A nanobody against a ribosomal protein acetyltransferase

A tryptophan, the largest of side chains, sits on a loop at this site on ribosomal protein S18-alanine N-acetyltransferase from Succinimonas. The site also includes tyrosines, valines and a mixture of acidic and basic residues. Our binder is a nanobody, and all its structures and changes in binding come from computation, not experiment.

Target sequence: MHTVREFDFEKDQERFFNRIVWIENSCYRFPWARQVIQETLEPSPVRKCFLLLEDDSLSGISFYDTVLDEASLNKLSIIPERQGHGLGGILLREGMRILREKYGVARFFLDVRESNVPARRLYVSQGFTECGIRKNYYHAPQGYENAILMERIFPDEHDG

Starting nanobody: QVQLQESGGGLVQPGGSLRLSCAASGSISSMYTVGWYRQPPGKQREWVATITKTGAIAYADSVKGRFAISRDNAKNTVYLQMNDLKPEDTAVYYCNAYKSSFYSWGQGTQVTVSS

A model of the two together, with the target as the first chain:
């Protein structure tokens, strides 16, 4: 059973902090330090964090910056042993739904490595379209790699 | 890793103005979200203003209308223009940049508003 909900600092910090640190270390070559993770999870008008739970176990986490009706997806992580099971799509779709319903977000943005075909396919499947390229944005073994900029824009319900 | 350096702080009278700068070691992309925060004496760090990767801007209610955040892509610098300064604005001001694999703070710059 999958549940996606917003991280609640008062309810979730003690229960999930160490697990969030573990996810970060398991998913990234250069993970955030423990102190940085703690600061990022503190209440913020801009930063939003969503948990993907399988039953009571934390299997994924995502981070957004939100301002006005815009959100930028900065990180979406699924624990390695659960990747390839559609959980990234669930976390992304439900995170966007909550941002739309609770925070009035209508426009979503992200950037992704040009070579990251699985992530690009995921974003397309969730209605994102490519809207630009930032040349030489990411470090890579052969120097630099482009970022593909992607967006999903939800129209006003009375625009039709 | 990205490291940030704040500058532009100082002592100013109430009603005065200062402009703070946040520059990265090397260069920062205009695609970083950059936030300004402040830590008043004896208090916790608090959010002041943010400019996102797309250029969207938000301010804390306590500074709205007095402070203005901006970005100069040619200089890879984010600014905080602070007008009509009040004693309550006294704090160490920090900038913070966020990118998917890195989260970085600057060293801070002291702003003191006092007659």
């Amino acid at each position: 059973m999958h549940t996606v909900r917003e991280f609640d600092f008062e309810k979730d910090q003690e229960r999930f902090f160490n697990r969030i640190v573990w996810i970060e270390n398991s998913c990234y070559r250069f993970p955030w330090a423990r102190q940085v993770i703690q600061e990022t999870l503190e209440p913020s008008p801009v930063r939003k964090c969503f948990l993907l739970l399988e039953d009571d176990s934390l299997s994924g986490i995502s981070f957004y910056d939100t301002v006005l009706d815009e959100a930028s997806l900065n990180k979406l992580s699924i624990i390695p042993e659960r990747q390839g099971h559609g959980l990234g799509g669930i976390l992304l779709r439900e995170g966007m739904r909550i941002l739309r319903e609770k925070y009035g977000v209508a426009r979503f943005f992200l950037d992704v490595r040009e070579s990251n075909v699985p992530a690009r396919r995921l974003y397309v499947s969730q209605g994102f379209t490519e809207c630009g390229i930032r040349k030489n944005y990411y470090h890579a073994p052969q120097g630099y790699e482009n970022a593909i900029l992607m967006e999903r824009i939800f129209p006003d319900e009375h625009d039709g | 890793q990205v490291q940030l350096q704040e500058s532009g702080g100082g002592l100013v009278q109430p009603g005065g103005s200062l402009r703070l700068s946040c520059a990265a070691s090397g260069s920062i992309s205009s695609m970083y979200t950059v936030g300004w925060y402040r830590q008043p004496p004896g208090k916790q760090r608090e959010w002041v203003a943010t400019i996102t990767k797309t250029g969207a801007i938000a301010y804390a209610d306590s500074v709205k209308g007095r402070f203005a955040i901006s970005r100069d892509n040619a200089k890879n610098t984010v600014y905080l223009q602070m007008n009509d300064l009040k004693p309550e604005d006294t704090a160490v001001y920090y900038c913070n940049a966020y990118k998917s694999s890195f989260y970085s703070w600057g060293q801070g710059t002291q702003v003191t508003v006092s007659s």

Numbering runs sequentially along each chain, with no antibody scheme. In the starting model, the binder's CDR1 loop reaches target Asp65 and Arg134, and CDR2 lies along target Val46, Val67, Glu70, Phe109 and Asp111. CDR3 meets the target's tryptophan, Trp32, along with Val36 and Tyr137, while the framework touches target Glu39 and the stretch from Pro45 to Arg47. Each candidate carries replacements in the binder and is compared with the incumbent, the best design so far.

What happens when T33K+T50V+Y103F changes all three CDRs?

Result: The calculation strongly disfavors it. In the incumbent, binder Thr33 hydrogen-bonds to target Asp65, Thr50 rests on target Val46, and Tyr103 lies against target Trp32 and Val36. The candidate lengthens the first and strips hydroxyls from the others. It cannot be placed reliably, so we have no new contacts to read and cannot single out a culprit.

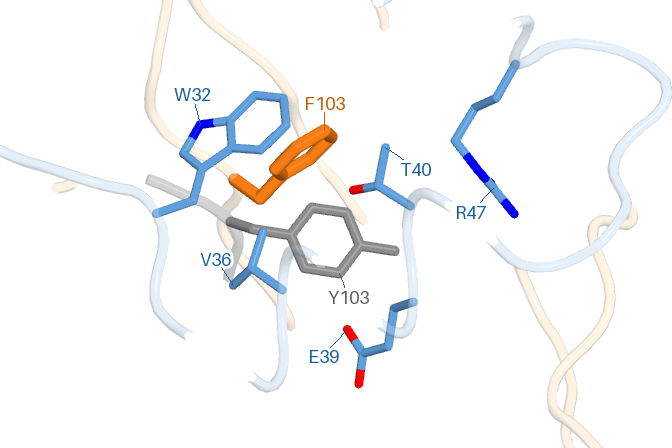
Y103F beside target Trp32, Val36 and Glu39, with the old side chain gray, the new one orange and target residues blue. Here and below, any dashes link polar atoms that lie close in one sampled model; some don't hold up in repeat predictions, and the text doesn't count them.

How does I57Y, an aromatic ring in CDR2, fare?

Result: It is predicted to be harmless but no gain, and the incumbent stays. Isoleucine and tyrosine both merely graze target Val67 and Leu68, so the ring seems to find little to do. Binder Ala58 loses its contact with target Val67.

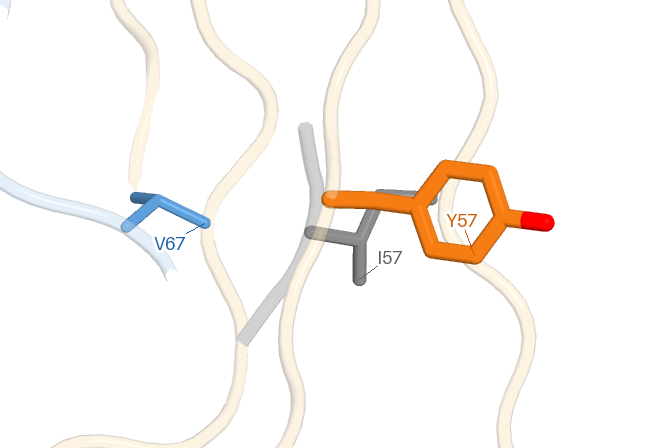
I57Y near target Val67.

What about Y32E+T50S+Y103A?

Result: This set is predicted to destabilize the complex severely. Binder Tyr32 has no lasting target contact to lose, but the other replacements trim side chains that cover target Val46, Trp32 and Val36. Lost nonpolar surface may matter, as may the new charge. With no trustworthy pose, we cannot tell.

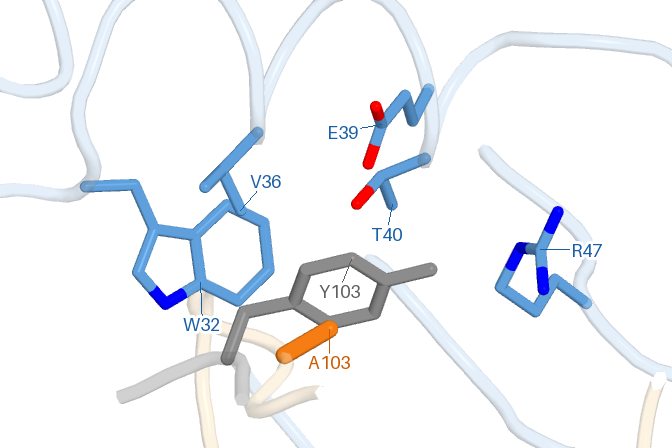
Y103A near target Trp32 and Val36, with the variant laid onto the earlier design's pose.

Does S29I+A56R+I57A help or hurt?

Result: It is expected to hurt. In the incumbent, binder Ser29 skims target Arg134 and Tyr137, Ala56 sits against target Val67, and Ile57 is at the margin. The candidate settles into no dependable arrangement, so the verdict belongs to the trio as a whole.

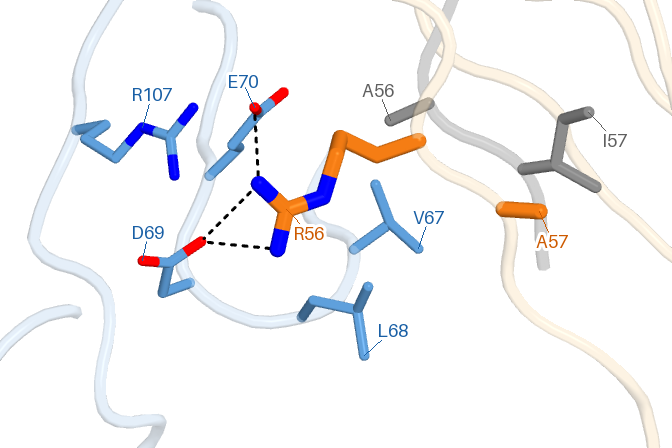
A56R and I57A near target Val67, Leu68, Asp69 and Glu70.

What does one added methyl group, S29T, do in CDR1?

Result: The score is essentially level, and the replacement is not kept. The serine's faint contact with target Arg134 and Tyr137 gives way to nothing steady. Elsewhere, binder Tyr98 leaves target Trp32 and hydrogen-bonds to target Asp65.

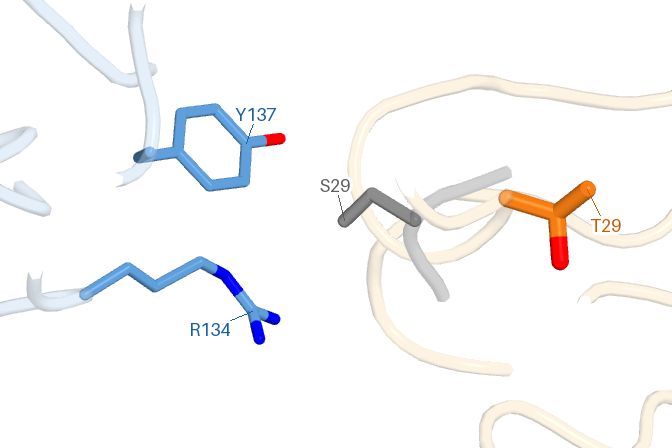
S29T near target Arg134 and Tyr137.

And T50R on its own?

Result: It is predicted to be very harmful. Binder Thr50 lies against target Val46, whereas the arginine candidate yields no credible pose. A long, charged side chain probably suits that close, nonpolar spot poorly. The valine and serine versions came with other replacements, so their own effects remain unknown.

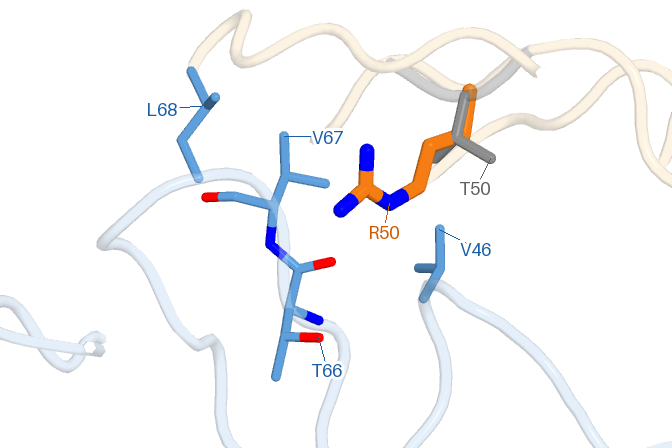
T50R near target Val46 and Val67, with the variant laid onto the earlier design's pose.

What do three positive charges, S29R+A56R+S100K, bring?

Result: The candidate is inferior by the score. It lengthens three small binder residues: Ser29 near target Arg134, Ala56 on target Val67, and Ser100, which brushes target Trp32, Asn74 and Lys75. Repulsion from the target's basic residues is conceivable, but the placement is too uncertain to confirm it.

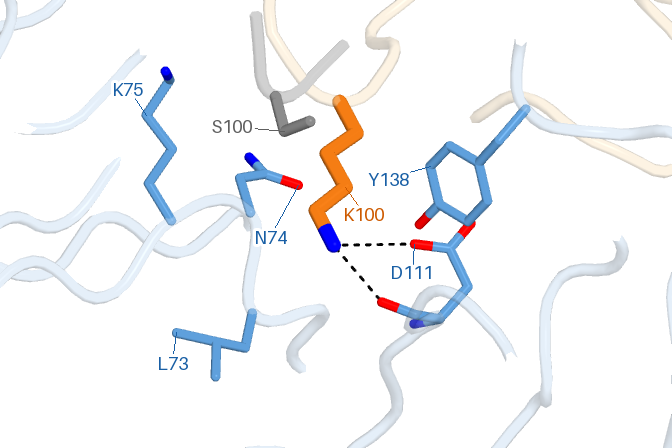
S100K near target Asn74, Lys75 and Asp111.

How does I57A do by itself?

Result: The calculation favors it, and it becomes the incumbent. The alanine only grazes target Val67 and Leu68, as the isoleucine did, so its own contacts do not explain the gain. Its neighbors change: binder Thr50 takes over from Ala56 and Ala58 against target Val67, and binder Thr52 hydrogen-bonds to target Glu70. Perhaps a small residue lets CDR2 settle differently. Notice that I57A was part of a losing trio earlier.

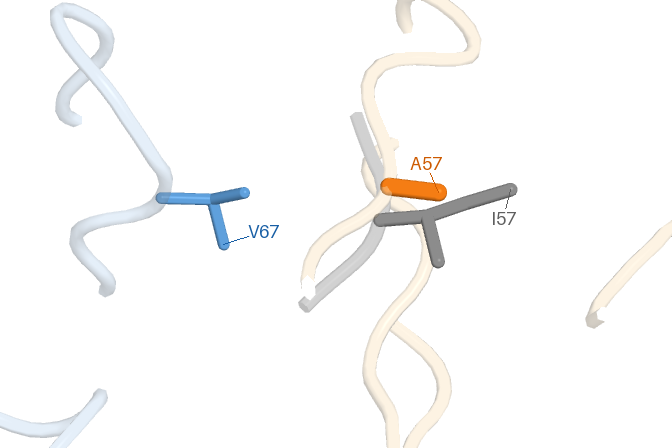
I57A near target Val67.

Does exchanging one base for another, K53R, matter?

Result: The predicted effect is neutral, so lysine stays. In this incumbent it only brushes target Ser72, Phe109 and Leu110. Arginine is similarly loose, near target Phe109, Leu110, Leu149 and Met150, and binder Thr50 slips off target Val67.

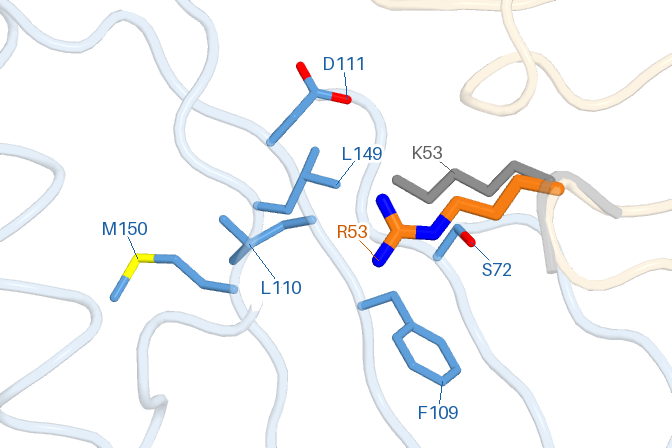
K53R near target Ser72, Phe109, Leu110 and Asp111.

What follows from removing a CDR3 side chain with K99G?

Result: It is predicted to stabilize the complex and is carried forward. Binder Lys99 lies against target Tyr137 and hydrogen-bonds to its backbone, while glycine just brushes target Trp32. But the pose shifts, bringing binder Ser27, Ile28 and Met31 onto target His139, Tyr137 and Asp111, respectively. Binder Tyr37 loses its hydrogen bond to target Arg47, and the recent gains at binder Thr50 and Thr52 lapse. Less bulk or a more flexible backbone may permit a better overall fit.

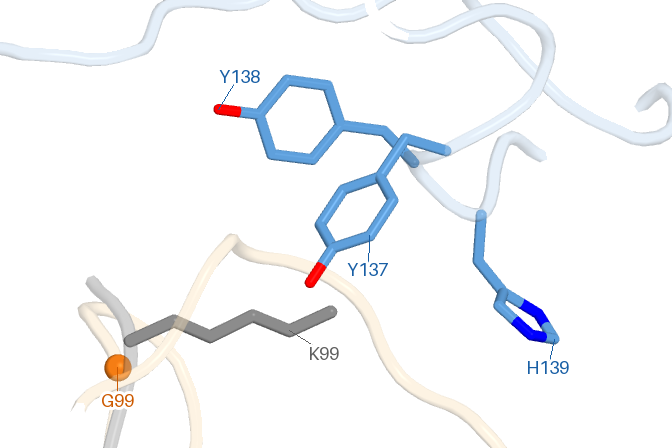
K99G near target Tyr137, Tyr138 and His139.

What about four replacements together, T52S+K53R+A56R+Y98R?

Result: This candidate is superior by the score, and all four enter the incumbent. Binder Ser52 keeps the threonine's contact with target Val67 and adds a hydrogen bond to target Glu70. Binder Arg53 retains the salt bridge to target Asp111 that lysine makes in the preceding design, trading hydrogen bonds to target Leu73 and Asn74 for one to Ser72 and contact with Phe109. Where alanine touched target Val67, binder Arg56 stretches along target Leu68 and Glu70 and pairs with Asp69. Binder Arg98 turns the tyrosine's hydrogen bond to target Asp65 into a salt bridge.

The pose shifts again, undoing the contacts of binder Ser27 and Ile28 and the hydrogen bond from Thr33, while binder Trp47, Thr54 and Ser100 gain contacts. Pairing with the target's acids plausibly outweighs having Arg56 near target Arg107 and Arg98 near target Arg47. Still, no single replacement can claim the credit, and A56R has also appeared in two losing sets.

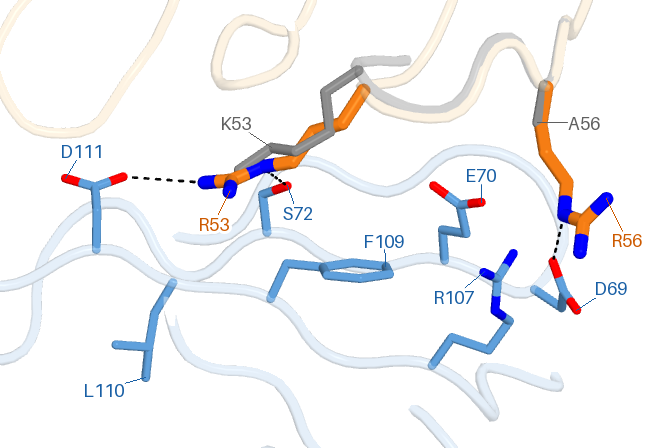
K53R and A56R near target Asp69, Glu70, Phe109 and Asp111, with the old binder laid onto the new pose.

How does M31L fare in CDR1?

Result: The calculation is indifferent, and the incumbent stands. Leucine keeps the methionine's contacts with target Arg134, Tyr137 and Leu149, though not Asp111. Either nonpolar side chain seems able to fill this space.

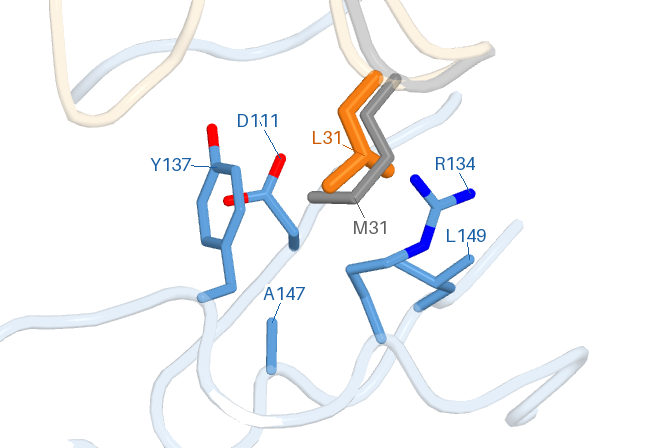
M31L among target Asp111, Arg134, Tyr137 and Leu149.

And the combination M31L+S101A+Y103V?

Result: It is expected to help, and all three are adopted. Binder Leu31 now touches everything the methionine did. Binder Ala101, like the serine, lies against target Tyr137 and Tyr138, and it hydrogen-bonds to Tyr137 through its backbone. Binder Val103 keeps the contact with target Val36 but gives up the tyrosine's hydrogen bond to target Glu39. Since M31L alone is neutral, the gain probably involves the smaller CDR3 residues, though the contacts do not show how.

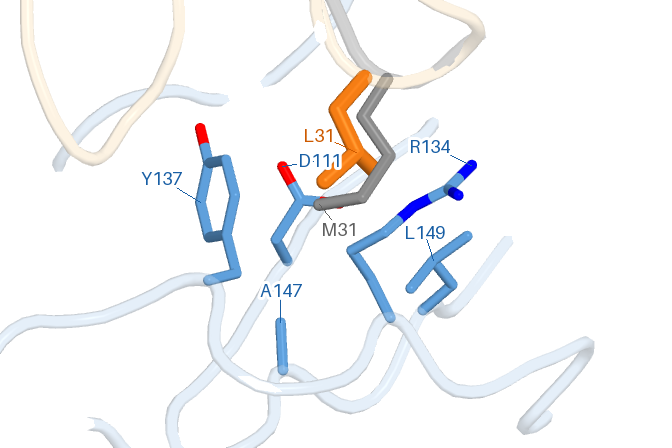
M31L among target Asp111, Arg134, Tyr137 and Leu149.

What does T33K do without its earlier partners?

Result: It is predicted to hurt badly. Binder Thr33 rests against target Asp65. Lysine keeps that contact, reaches target Ser72 and hydrogen-bonds to target Asn74, but forms no salt bridge. Meanwhile binder Thr50, Arg53 and Arg56 lose their holds on target Val46, Ser72 and Val67, respectively. The longer side chain seems to dislodge CDR2, so a nearby acid is not reason enough to add a base.

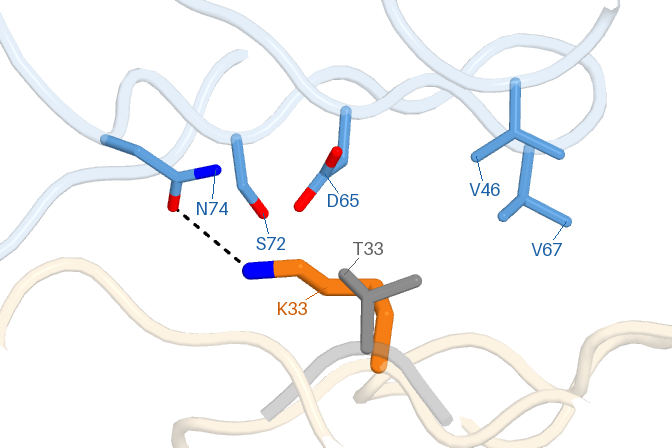
T33K near target Asp65, Ser72 and Asn74.

How does T54S+A57S+R98E compare?

Result: It is far inferior by the score. Binder Glu98 forms a salt bridge with target Arg47, but it faces the like charge of Asp65, arginine's former partner, and loses a hydrogen bond to target Thr40. Binder Ser54 keeps only the hydrogen bond to target Glu70, dropping Arg107 and Phe109, while Ser57 stays peripheral. Binder Leu31, Thr50 and Arg56 also lose contacts, although Tyr32 gains target Arg134. The charge reversal is a reasonable suspect, but it is not tested alone.

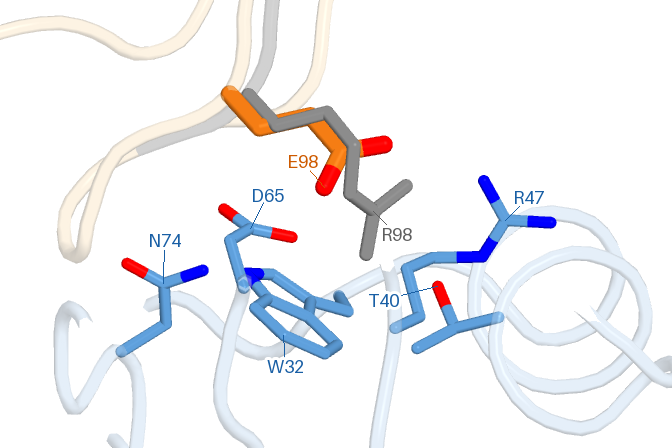
R98E near target Thr40, Arg47 and Asp65.

What does an acid in CDR1, S30D, change?

Result: It is expected neither to help nor to hurt, and is left behind. The serine grazes target Arg134, but aspartate makes no salt bridge there and only skims target Leu149. Binder Arg53 loses its hydrogen bond to target Ser72.

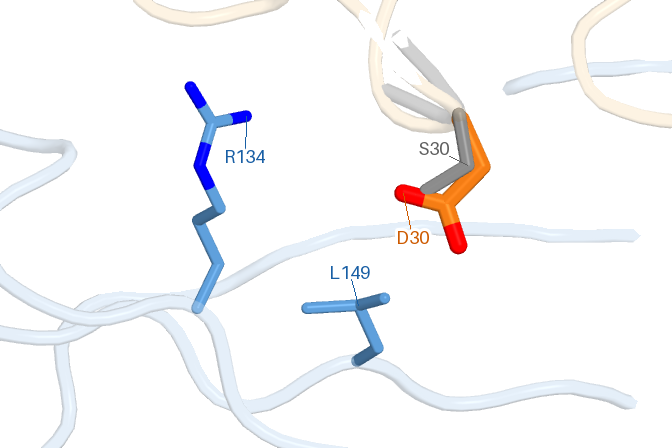
S30D near target Arg134 and Leu149.

What happens with T54S alone?

Result: It is predicted to be harmless, with no advantage over the incumbent. Serine preserves the hydrogen bonds to target Glu70 and Arg107 but loses the threonine's close fit against Glu70 and Phe109. The methyl group appears dispensable, and this replacement alone does not account for its trio's large loss.

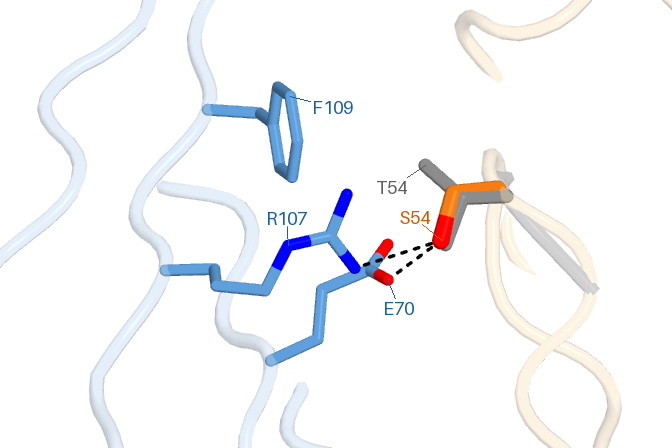
T54S near target Glu70, Arg107 and Phe109.

Does going back with L31M make a difference?

Result: The two score about equally, and leucine stays. Both touch target Asp111, Arg134, Tyr137 and Leu149, which supports the inference that the earlier gain came from S101A, Y103V or both.

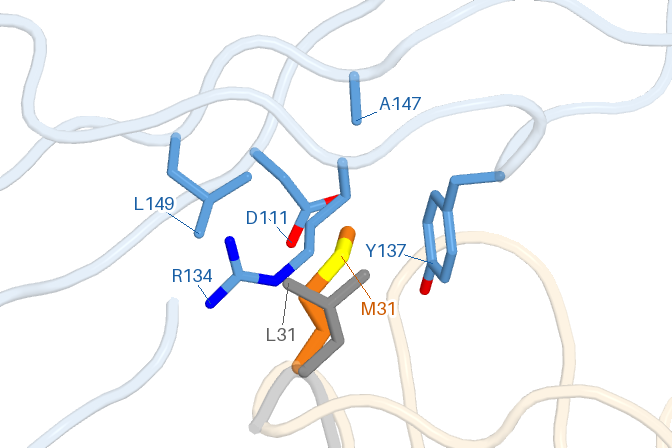
L31M among target Asp111, Arg134, Tyr137 and Leu149.

The best design overall carries M31L+T52S+K53R+A56R+I57A+Y98R+K99G+S101A+Y103V. It is predicted to bind far better than the starting nanobody, and its interface is modelled with confidence.

Final nanobody: QVQLQESGGGLVQPGGSLRLSCAASGSISSLYTVGWYRQPPGKQREWVATISRTGRAAYADSVKGRFAISRDNAKNTVYLQMNDLKPEDTAVYYCNARGSAFVSWGQGTQVTVSS

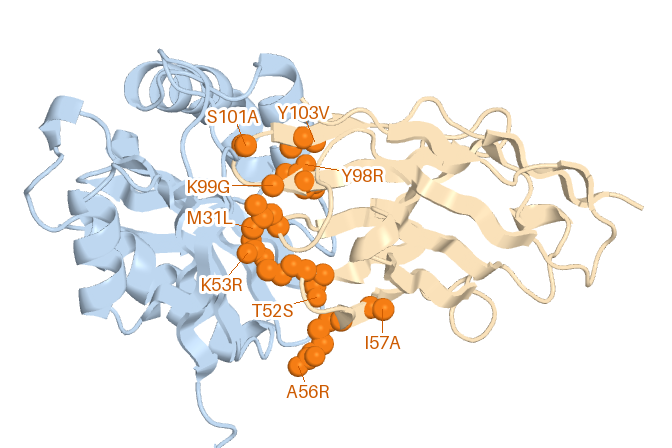
The final complex, with the target pale blue, the binder pale orange and side chains that differ from the start as orange spheres.

So what does this target want? The predictions favor a binder that meets its acids with arginines at 53, 56 and 98, paired with target Asp111, Asp69 and Asp65, though these are supported only as a group. Small hydroxyl residues at binder 52 and 54 hydrogen-bond to target Glu70. Leucine or methionine at 31 fits between target Arg134, Tyr137 and Leu149. In the framework, binder Trp47 covers target Pro45 and Val46, while Tyr37 and Trp105 hydrogen-bond to target Arg47 and Glu39, all retained without being tested.

Elsewhere the predictions favor compact residues: alanine at 57 and glycine at 99, each helpful alone, and the pairing of Ala101 against target Tyr137 and Tyr138 with Val103 against target Val36. Between them, binder Ser100 hydrogen-bonds to target Trp32 and both tyrosines. The calculations argue for keeping threonine at 33 and 50, avoiding long basic side chains at either, and, less certainly, avoiding an acid at 98.